A phenylalanine on the edge of a β-sheet marks this site on the target, an acyl-CoA thioesterase from Chitinophagaceae. Every structure and binding outcome described here is computed, not measured.

Target sequence: MRPSVFPRGFFYSLFKTNRLQTTAKQNMMKLINKKICMTKDIGIHGNVFGGILMSWIDEAAAAYATEFCCTPNMVTLRVGEMLFKKPLKVGNHVRVYGEVGHLGNTSITLNIEARKYNVYSGEDTVVCTTSITFVRIDDDGNPTPIGESVRKRYLEQSTETSFTD

Starting minibinder: SVEELIAEIRRRFRGKADFTAEPSDGRIRLEFKFPGGREIIVTVPASDPELIRSVADYILRFYRRR

Predicted complex (target, then binder):
């Protein structure tokens, strides 16, 4: 007899639990932009130009960061490793997802995923990941602290999911 | 070749940013460090020169000015 650490009913229950956890993790990131790959976005081999995808990510992340921080006065300090995983083709739907990964004194770091969306199945495939750090600046271009109300809101959300920040 | 493309990118960024390229596992990690501390890191398949060039073109046009 091949002993199993998990009884038959346990294996079924674990499988269902994993599906629920996967759904919950997908809902943690917010949809922050949608695009459709057009013929003007295509290179010689029929793939979307990487620079076009970068621009979509950069614009979506900037919009999200400025809204979250309640200020238009932010600049990009760092684009963390932007990992291009899969190509995009004309007609592909692209969805950009984001979440706040860290809120510093003068900065915000967003975790970003660009996903190819299948309109028939509703399933996503991650095609690009990155993190982007924005810094709030004053009128002289110097870093300035993120507003207290924003930090308070972030800490309240972090207390529900994490004690770090 | 990828080597020729990397050399071209290095020339285009000379005097504008510190550029490094590090291959690993069929991919290449490109790092751009601009004056003032701005940093851009992109990892692409080494087998896709069109993607490498497109990303470098975008970075030169838009992140240098921001």

The binder's third strand pairs with the target's backbone from Leu77 to that phenylalanine, Phe84. Its second helix lies against the target helix bearing Gly50, Gly51, Met54, Ser55 and Asp58. All replacements are in the binder, and each variant is made from and compared with the template, the best design so far.

## Variant 1

Binder Glu39 forms a salt bridge with target Arg78, while binder Val42, Val44 and Leu51 surround target Phe84. What follows from alanine in place of Glu39 and Val44, threonine in place of Val42 and tyrosine in place of Leu51?

The modelled interface deteriorates. Ala39 keeps the backbone pairing without the salt bridge, and of the other three only Tyr51 still reaches target Phe84. Lost charge pairing or thinner nonpolar cover could be responsible.

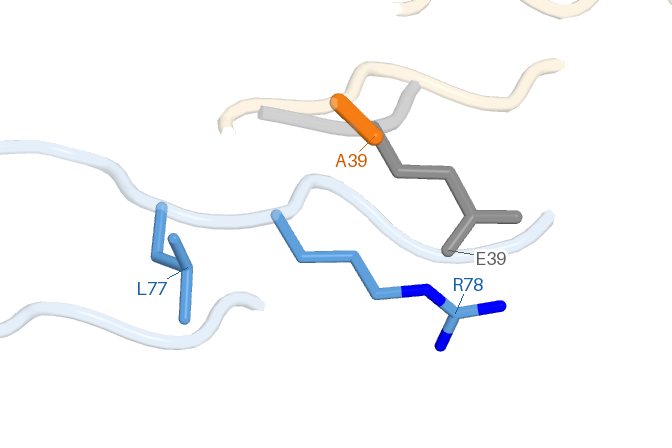
Alanine (orange) in place of Glu39 (gray), with target Leu77 and Arg78 (blue). These views use one predicted model apiece and draw its polar contacts as dashes; the text goes by what most predictions agree on, which may be fewer bonds.

## Variant 2

What about tryptophan in place of Ile40, leucine in place of Val42, phenylalanine in place of Glu50 and lysine in place of Tyr63? On the target, the first touches Val79, the second Met82 and Phe84, the third grazes His45, and the last meets Asp58, Thr76 and Val79.

The predicted effect is neutral. Leu42 adds target Met54 and Phe50 rests against target His45, perhaps offsetting the contacts that Lys63 gives up.

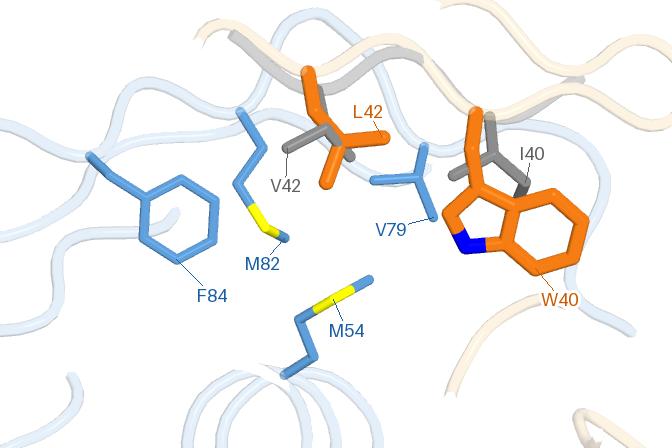
Leucine in place of Val42 and tryptophan in place of Ile40, with target Met54, Val79, Met82 and Phe84.

## Variant 3

Binder Thr43 hydrogen-bonds to target Glu81, and binder Tyr58 and Arg66 engage target Asp58. What comes of methionine in place of Thr43, threonine in place of Tyr58 and asparagine in place of Arg66?

Expected affinity stays about level. Those polar links disappear, but Met43 preserves the strand pairing and binder Arg27 gains target Leu83, which may compensate.

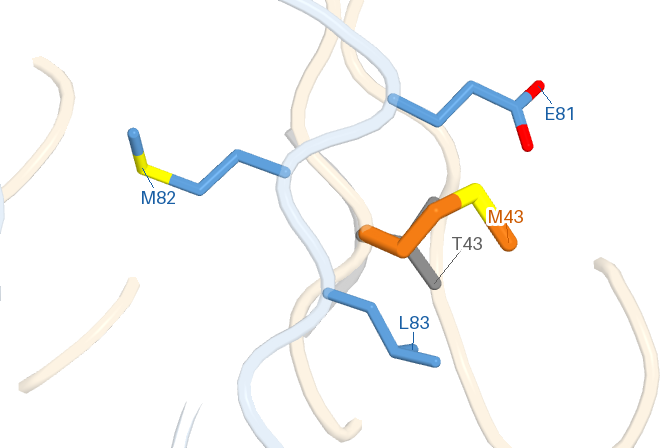
Methionine in place of Thr43, with target Glu81, Met82 and Leu83.

## Variant 4

How does the template respond to phenylalanine in place of Arg38, tyrosine in place of Glu50 and glutamine in place of Tyr58? The originals respectively bond to target Thr76's backbone, brush target Ile44 and His45, and cover the target helix.

The modelled interface is about as good as before. Phe38 lies against target Thr76 and Leu77, and Tyr50 against target Ile44 and His45, possibly balancing Gln58's smaller footprint.

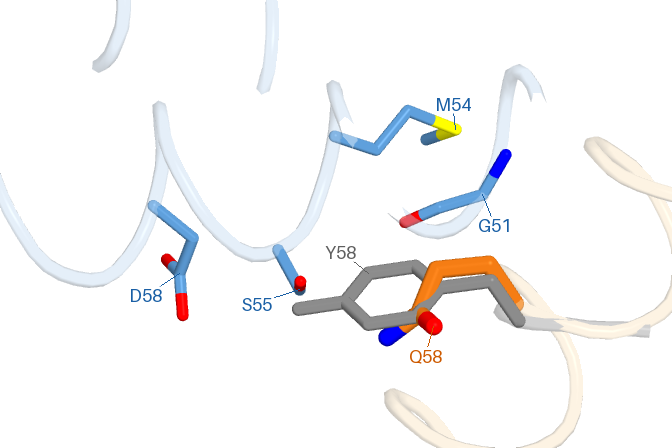
Glutamine in place of Tyr58, with target Gly51, Met54, Ser55 and Asp58.

## Variant 5

Binder Arg27 bonds to target Phe84's backbone, Ile59 touches target Met54, and Tyr63 reaches target Val79. What happens with tyrosine in place of Arg27, asparagine in place of Ile59 and phenylalanine in place of Tyr63?

The predicted effect is strongly negative. None of the newcomers holds a firm target contact. Since variant 2 tolerates losing Tyr63, the likelier causes are the missing arginine bond and a polar asparagine beside nonpolar methionine.

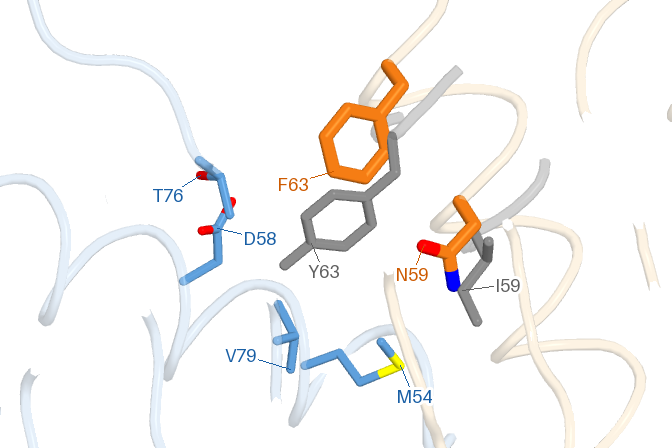
Phenylalanine in place of Tyr63 and asparagine in place of Ile59, with target Met54, Asp58, Thr76 and Val79.

## Variant 6

What results from valine in place of Thr43, glycine in place of Glu50 and tryptophan in place of Tyr58? The threonine bonds to target Glu81 and the tyrosine to target Asp58, while the glutamate makes only glancing contact.

The modelled interface improves greatly, and this becomes the template. Trp58 spans target Gly51, Met54, Ser55 and Asp58 and hydrogen-bonds to the serine, while binder Phe62 gains target Thr76. The broad indole plausibly suits the open surface over the target's glycine, and valine favors strands, but no replacement is tested alone.

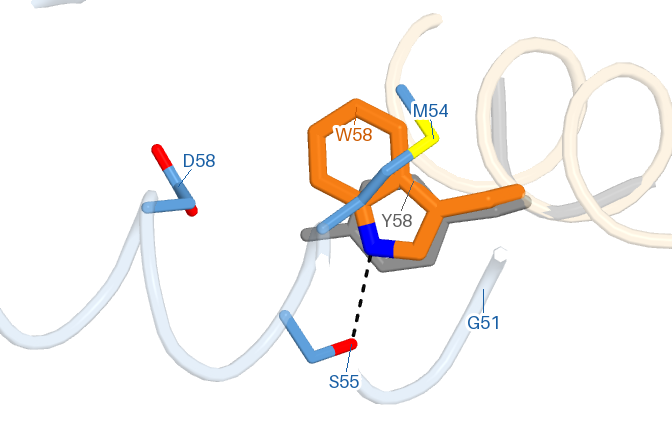
Tryptophan in place of Tyr58, with target Gly51, Met54, Ser55 and Asp58.

## Variant 7

Binder Arg27 now contacts target Leu83 and Phe84, Ile40 meets target Val79, and Ala46 has no steady partner. What do tryptophan in place of Arg27, valine in place of Ile40 and serine in place of Ala46 do?

Predicted affinity hardly moves. Trp27 lies against both of the arginine's partners, apparently trading a hydrogen bond for packing, and Val40 still reaches target Val79.

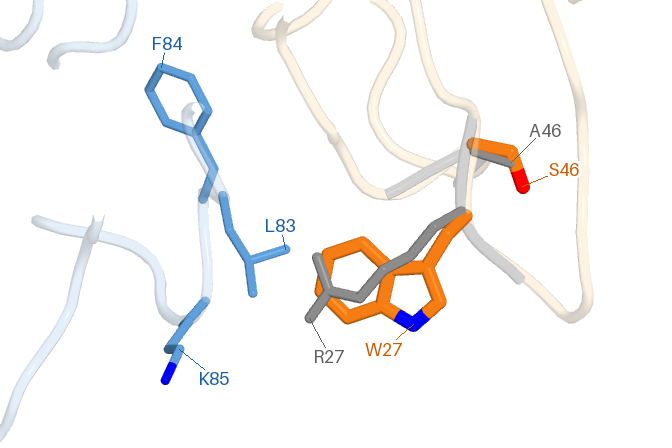
Tryptophan in place of Arg27 and serine in place of Ala46, with target Leu83, Phe84 and Lys85.

## Variant 8

What about valine in place of Gly37, tryptophan in place of Pro45 and asparagine in place of Phe62? The glycine and proline skim target Leu77 and Phe84 respectively, and the phenylalanine leans on target Thr76.

This is expected to reduce affinity. Trp45 gains the target stretch from Phe84 to Pro87, yet Asn62 disengages. Asparagine, a poor helix former, may cost more than the added contacts repay.

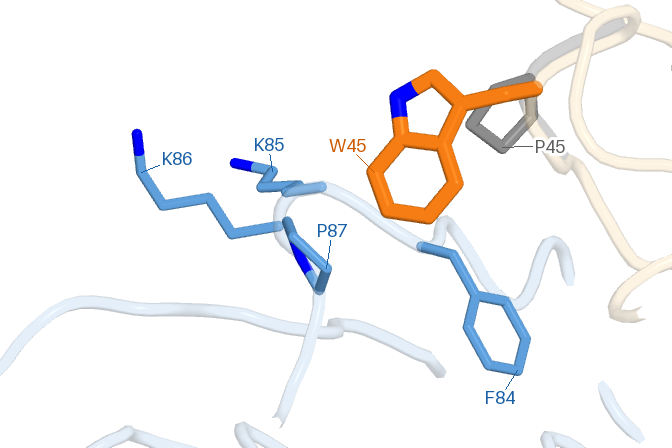
Tryptophan in place of Pro45, with target Phe84, Lys85, Lys86 and Pro87.

## Variant 9

Binder Ser54 bonds to target Gly51's backbone, and binder Val55, Trp58 and Ile59 touch target Met54. What follows from asparagine in place of Ser54, leucine in place of Val55, isoleucine in place of Trp58 and tryptophan in place of Ile59?

The predicted effect is severely negative, and no reliable binding arrangement emerges. Three enlarged side chains may crowd the closely fitted helices just as the indole is lost.

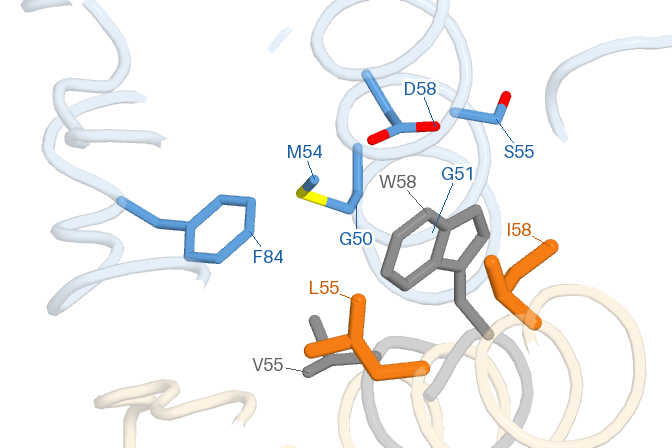
Isoleucine in place of Trp58 and leucine in place of Val55, with target Gly50, Gly51, Met54, Ser55, Asp58 and Phe84.

## Variant 10

How do tryptophan in place of Arg27, leucine in place of Ile28, isoleucine in place of Val42 and phenylalanine in place of Pro49 fare? Only the arginine and valine have steady contacts, both reaching target Phe84.

The modelled interface holds level. Trp27 keeps target Leu83, and Ile42 adds target Met54 and Met82 while retaining the phenylalanine, suggesting room for a slightly larger side chain.

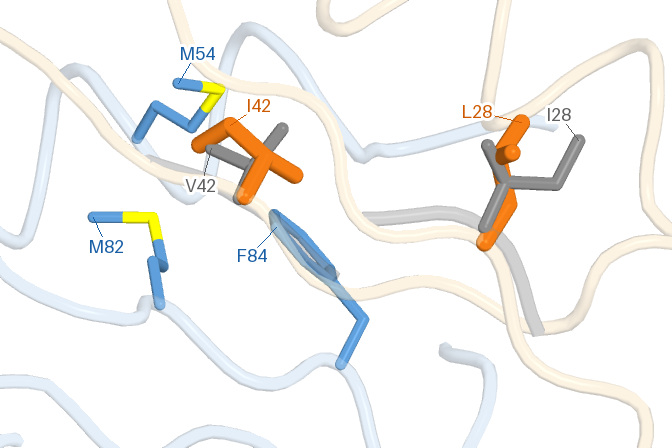
Isoleucine in place of Val42 and leucine in place of Ile28, with target Met54, Met82 and Phe84.

## Variant 11

What comes of lysine in place of Glu39, methionine in place of Ile40, and leucine in place of both Ser54 and Val55? Their respective target partners include Arg78, Val79, Gly51 and Met54.

The set is expected to reduce affinity sharply, and the binder cannot be placed with confidence. Lys39 may repel target Arg78, and, as in variant 9, bulk at binder positions 54 and 55 may force the helices apart.

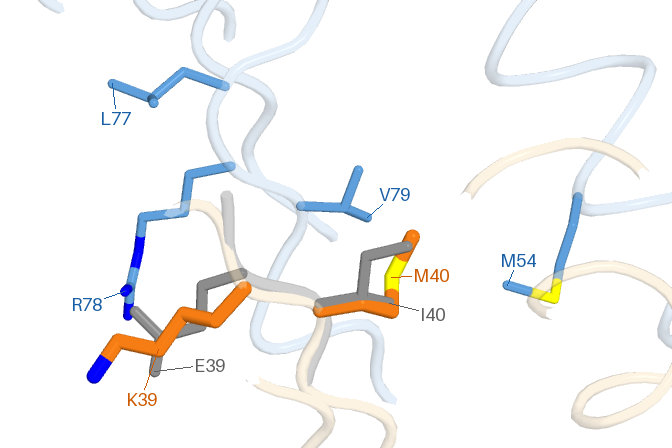
Lysine in place of Glu39 and methionine in place of Ile40, laid onto the template's pose, with target Met54, Leu77, Arg78 and Val79.

## Variant 12

What happens with glutamine in place of Arg27, aspartate in place of Arg38, alanine in place of Ile40 and tyrosine in place of Ile59? In order, the originals touch target Leu83, Leu77, Val79 and Met54.

The modelled interface deteriorates badly and the binder shifts. Only Tyr59 keeps its partner, and binder Glu39 loses its backbone pairing and salt bridge. Smaller neighbors on both sides of that glutamate may loosen this end of the strand.

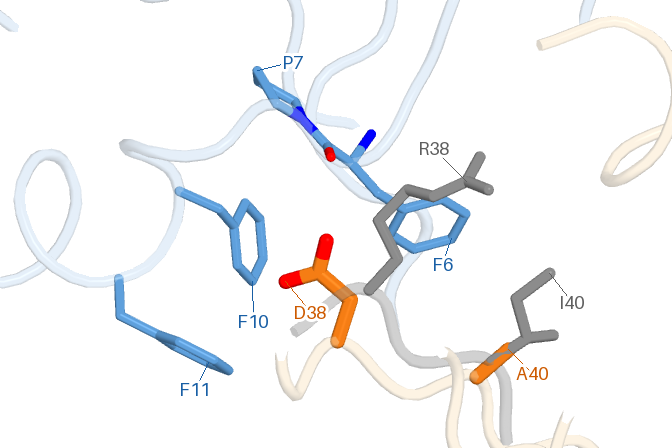
Aspartate in place of Arg38 and alanine in place of Ile40, the old binder laid onto the new pose, with target Phe6, Pro7, Phe10 and Phe11.

## Variant 13

Binder Arg29 forms a salt bridge with target Glu81, Val44 touches target Phe84, and Phe62 meets target Thr76. What about serine in place of Arg29, threonine in place of Val44 and leucine in place of Phe62?

A large negative effect is predicted. Thr44 keeps its partner, but the other two contacts vanish, as do the hydrogen bonds from binder Arg27 and Trp58. These losses probably add up, and a hydroxyl may sit poorly against the target's ring.

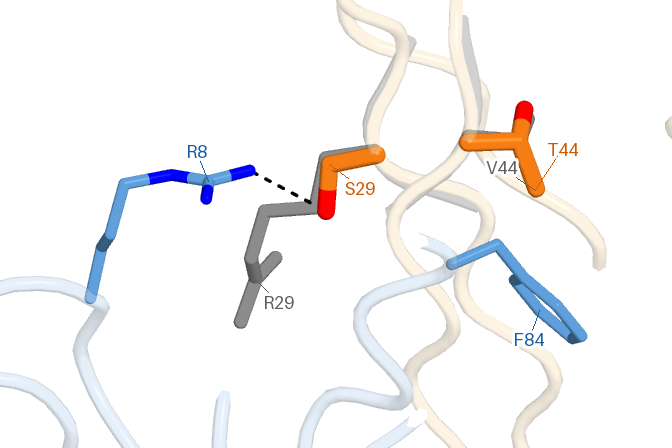
Threonine in place of Val44 and serine in place of Arg29, the old binder laid onto the new pose, with target Arg8 and Phe84.

## Variant 14

What results from leucine in place of Ile28, arginine in place of Glu31, valine in place of Ile40 and alanine in place of Tyr63? In this template only Ile40 has a steady partner, target Val79.

The modelled interface improves, making this the new template. Val40 keeps that contact, and the other three still have none. Elsewhere, binder Arg53 and Asp57 engage target His45, and binder Arg29 settles against target Glu81. The benefit seems indirect, since the replaced residues' own contacts do not explain it.

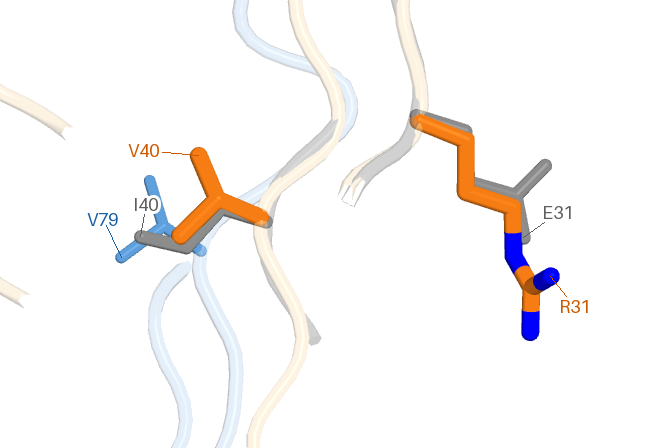
Valine in place of Ile40 and arginine in place of Glu31, with target Val79.

## Variant 15

Binder Val42 touches target Phe84, Pro45 grazes it, and Val43 lies over target Glu81 and Leu83. How do leucine in place of Val42, isoleucine in place of Val43 and methionine in place of Pro45 fare?

The predicted effect is negative. Ile43 keeps its contacts and Met45 finds none, while Leu42 leaves target Phe84 for target Met54 and Met82. In variant 2 leucine retains that ring, so its loss here may matter, as may lost contacts with target His45.

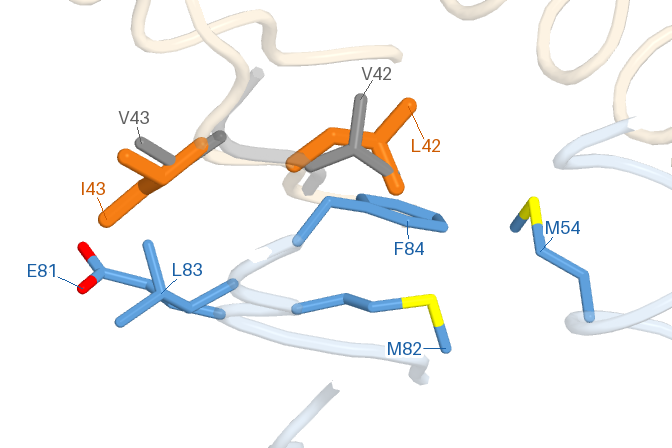
Isoleucine in place of Val43 and leucine in place of Val42, with target Met54, Glu81, Met82, Leu83 and Phe84.

## Variant 16

What follows from alanine in place of Arg38, leucine in place of Val40 and methionine in place of Trp58? The originals rest on target Leu77, target Val79 and the target helix respectively.

The modelled interface deteriorates steeply. Leu40 adds target Met54, but Ala38 scarcely reaches the target, and Met58 loses target Ser55 and Asp58. A flexible methionine probably cannot match the indole's breadth and hydrogen bond.

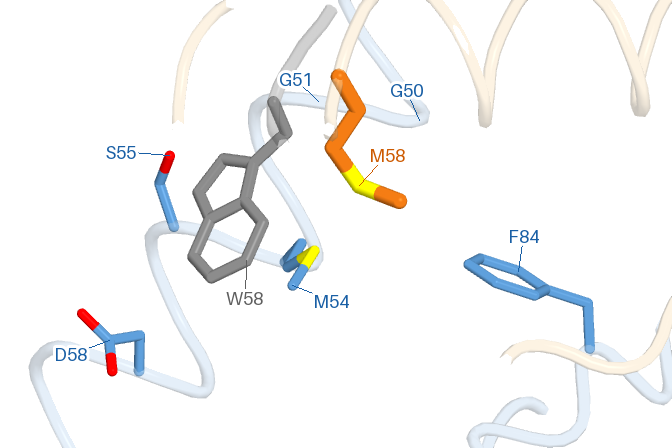
Methionine in place of Trp58, with target Gly50, Gly51, Met54, Ser55, Asp58 and Phe84.

## Variant 17

Binder Arg27 and Leu51 contact target Phe84, and binder Arg65 pairs with target Asp58. What do threonine in place of Arg27, isoleucine in place of Leu51 and phenylalanine in place of Arg65 do?

They are expected to reduce affinity greatly. Ile51 keeps target Phe84 and adds target Gly50, but Thr27 and Phe65 lose touch. The missing backbone bond and salt bridge are the likeliest causes.

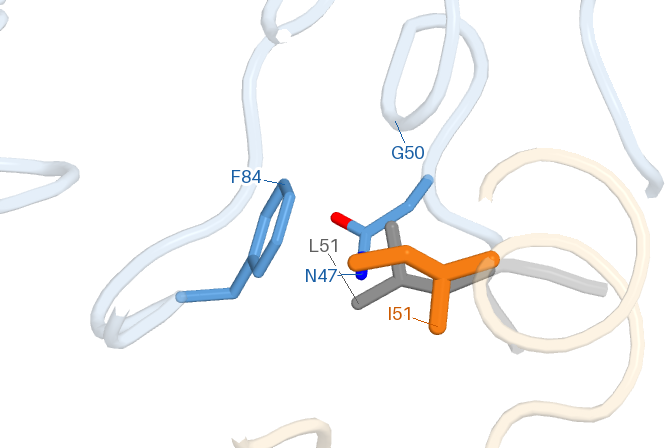
Isoleucine in place of Leu51, with target Asn47, Gly50 and Phe84.

## What the predictions favor

The best design is variant 14, which also carries the replacements of variant 6. Its interface is confidently predicted and far better than the starting one.

Final sequence: SVEELIAEIRRRFRGKADFTAEPSDGRLRLRFKFPGGREVIVVVPASDPGLIRSVADWILRFARRR

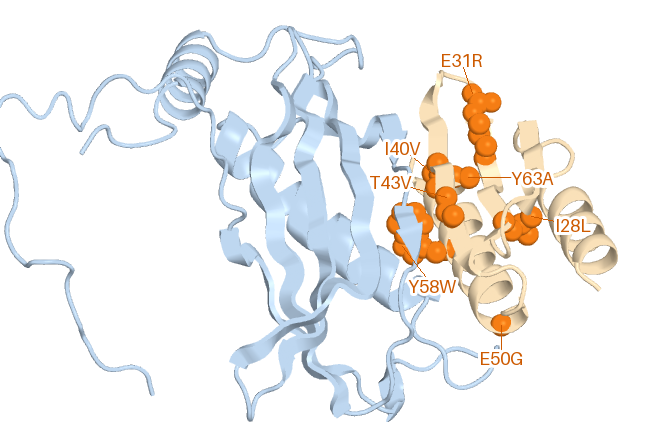
The final complex, with the target pale blue, the binder pale orange and side chains that differ from the start as orange spheres.

Because replacements always come in groups, individual preferences remain inferences. The predictions favor a binder strand paired to the target through positions 39, 41 and 43, with valine or isoleucine at 40 and nonpolar side chains at 42, 44 and 51 around target Phe84. On the binder helix they favor tryptophan at 58, compact residues at 54 and 55, isoleucine at 59 and phenylalanine at 62.

Around this core they favor complementary charges, with binder Glu39, Arg29 and Arg65 facing target Arg78, Glu81 and Asp58 respectively. Binder position 27 does best with arginine or tryptophan, both of which reach the target strand, while positions 50 and 63 are more forgiving. The predictions disfavor crowding the paired helices, placing polar side chains in the nonpolar patch, and removing or reversing those charges.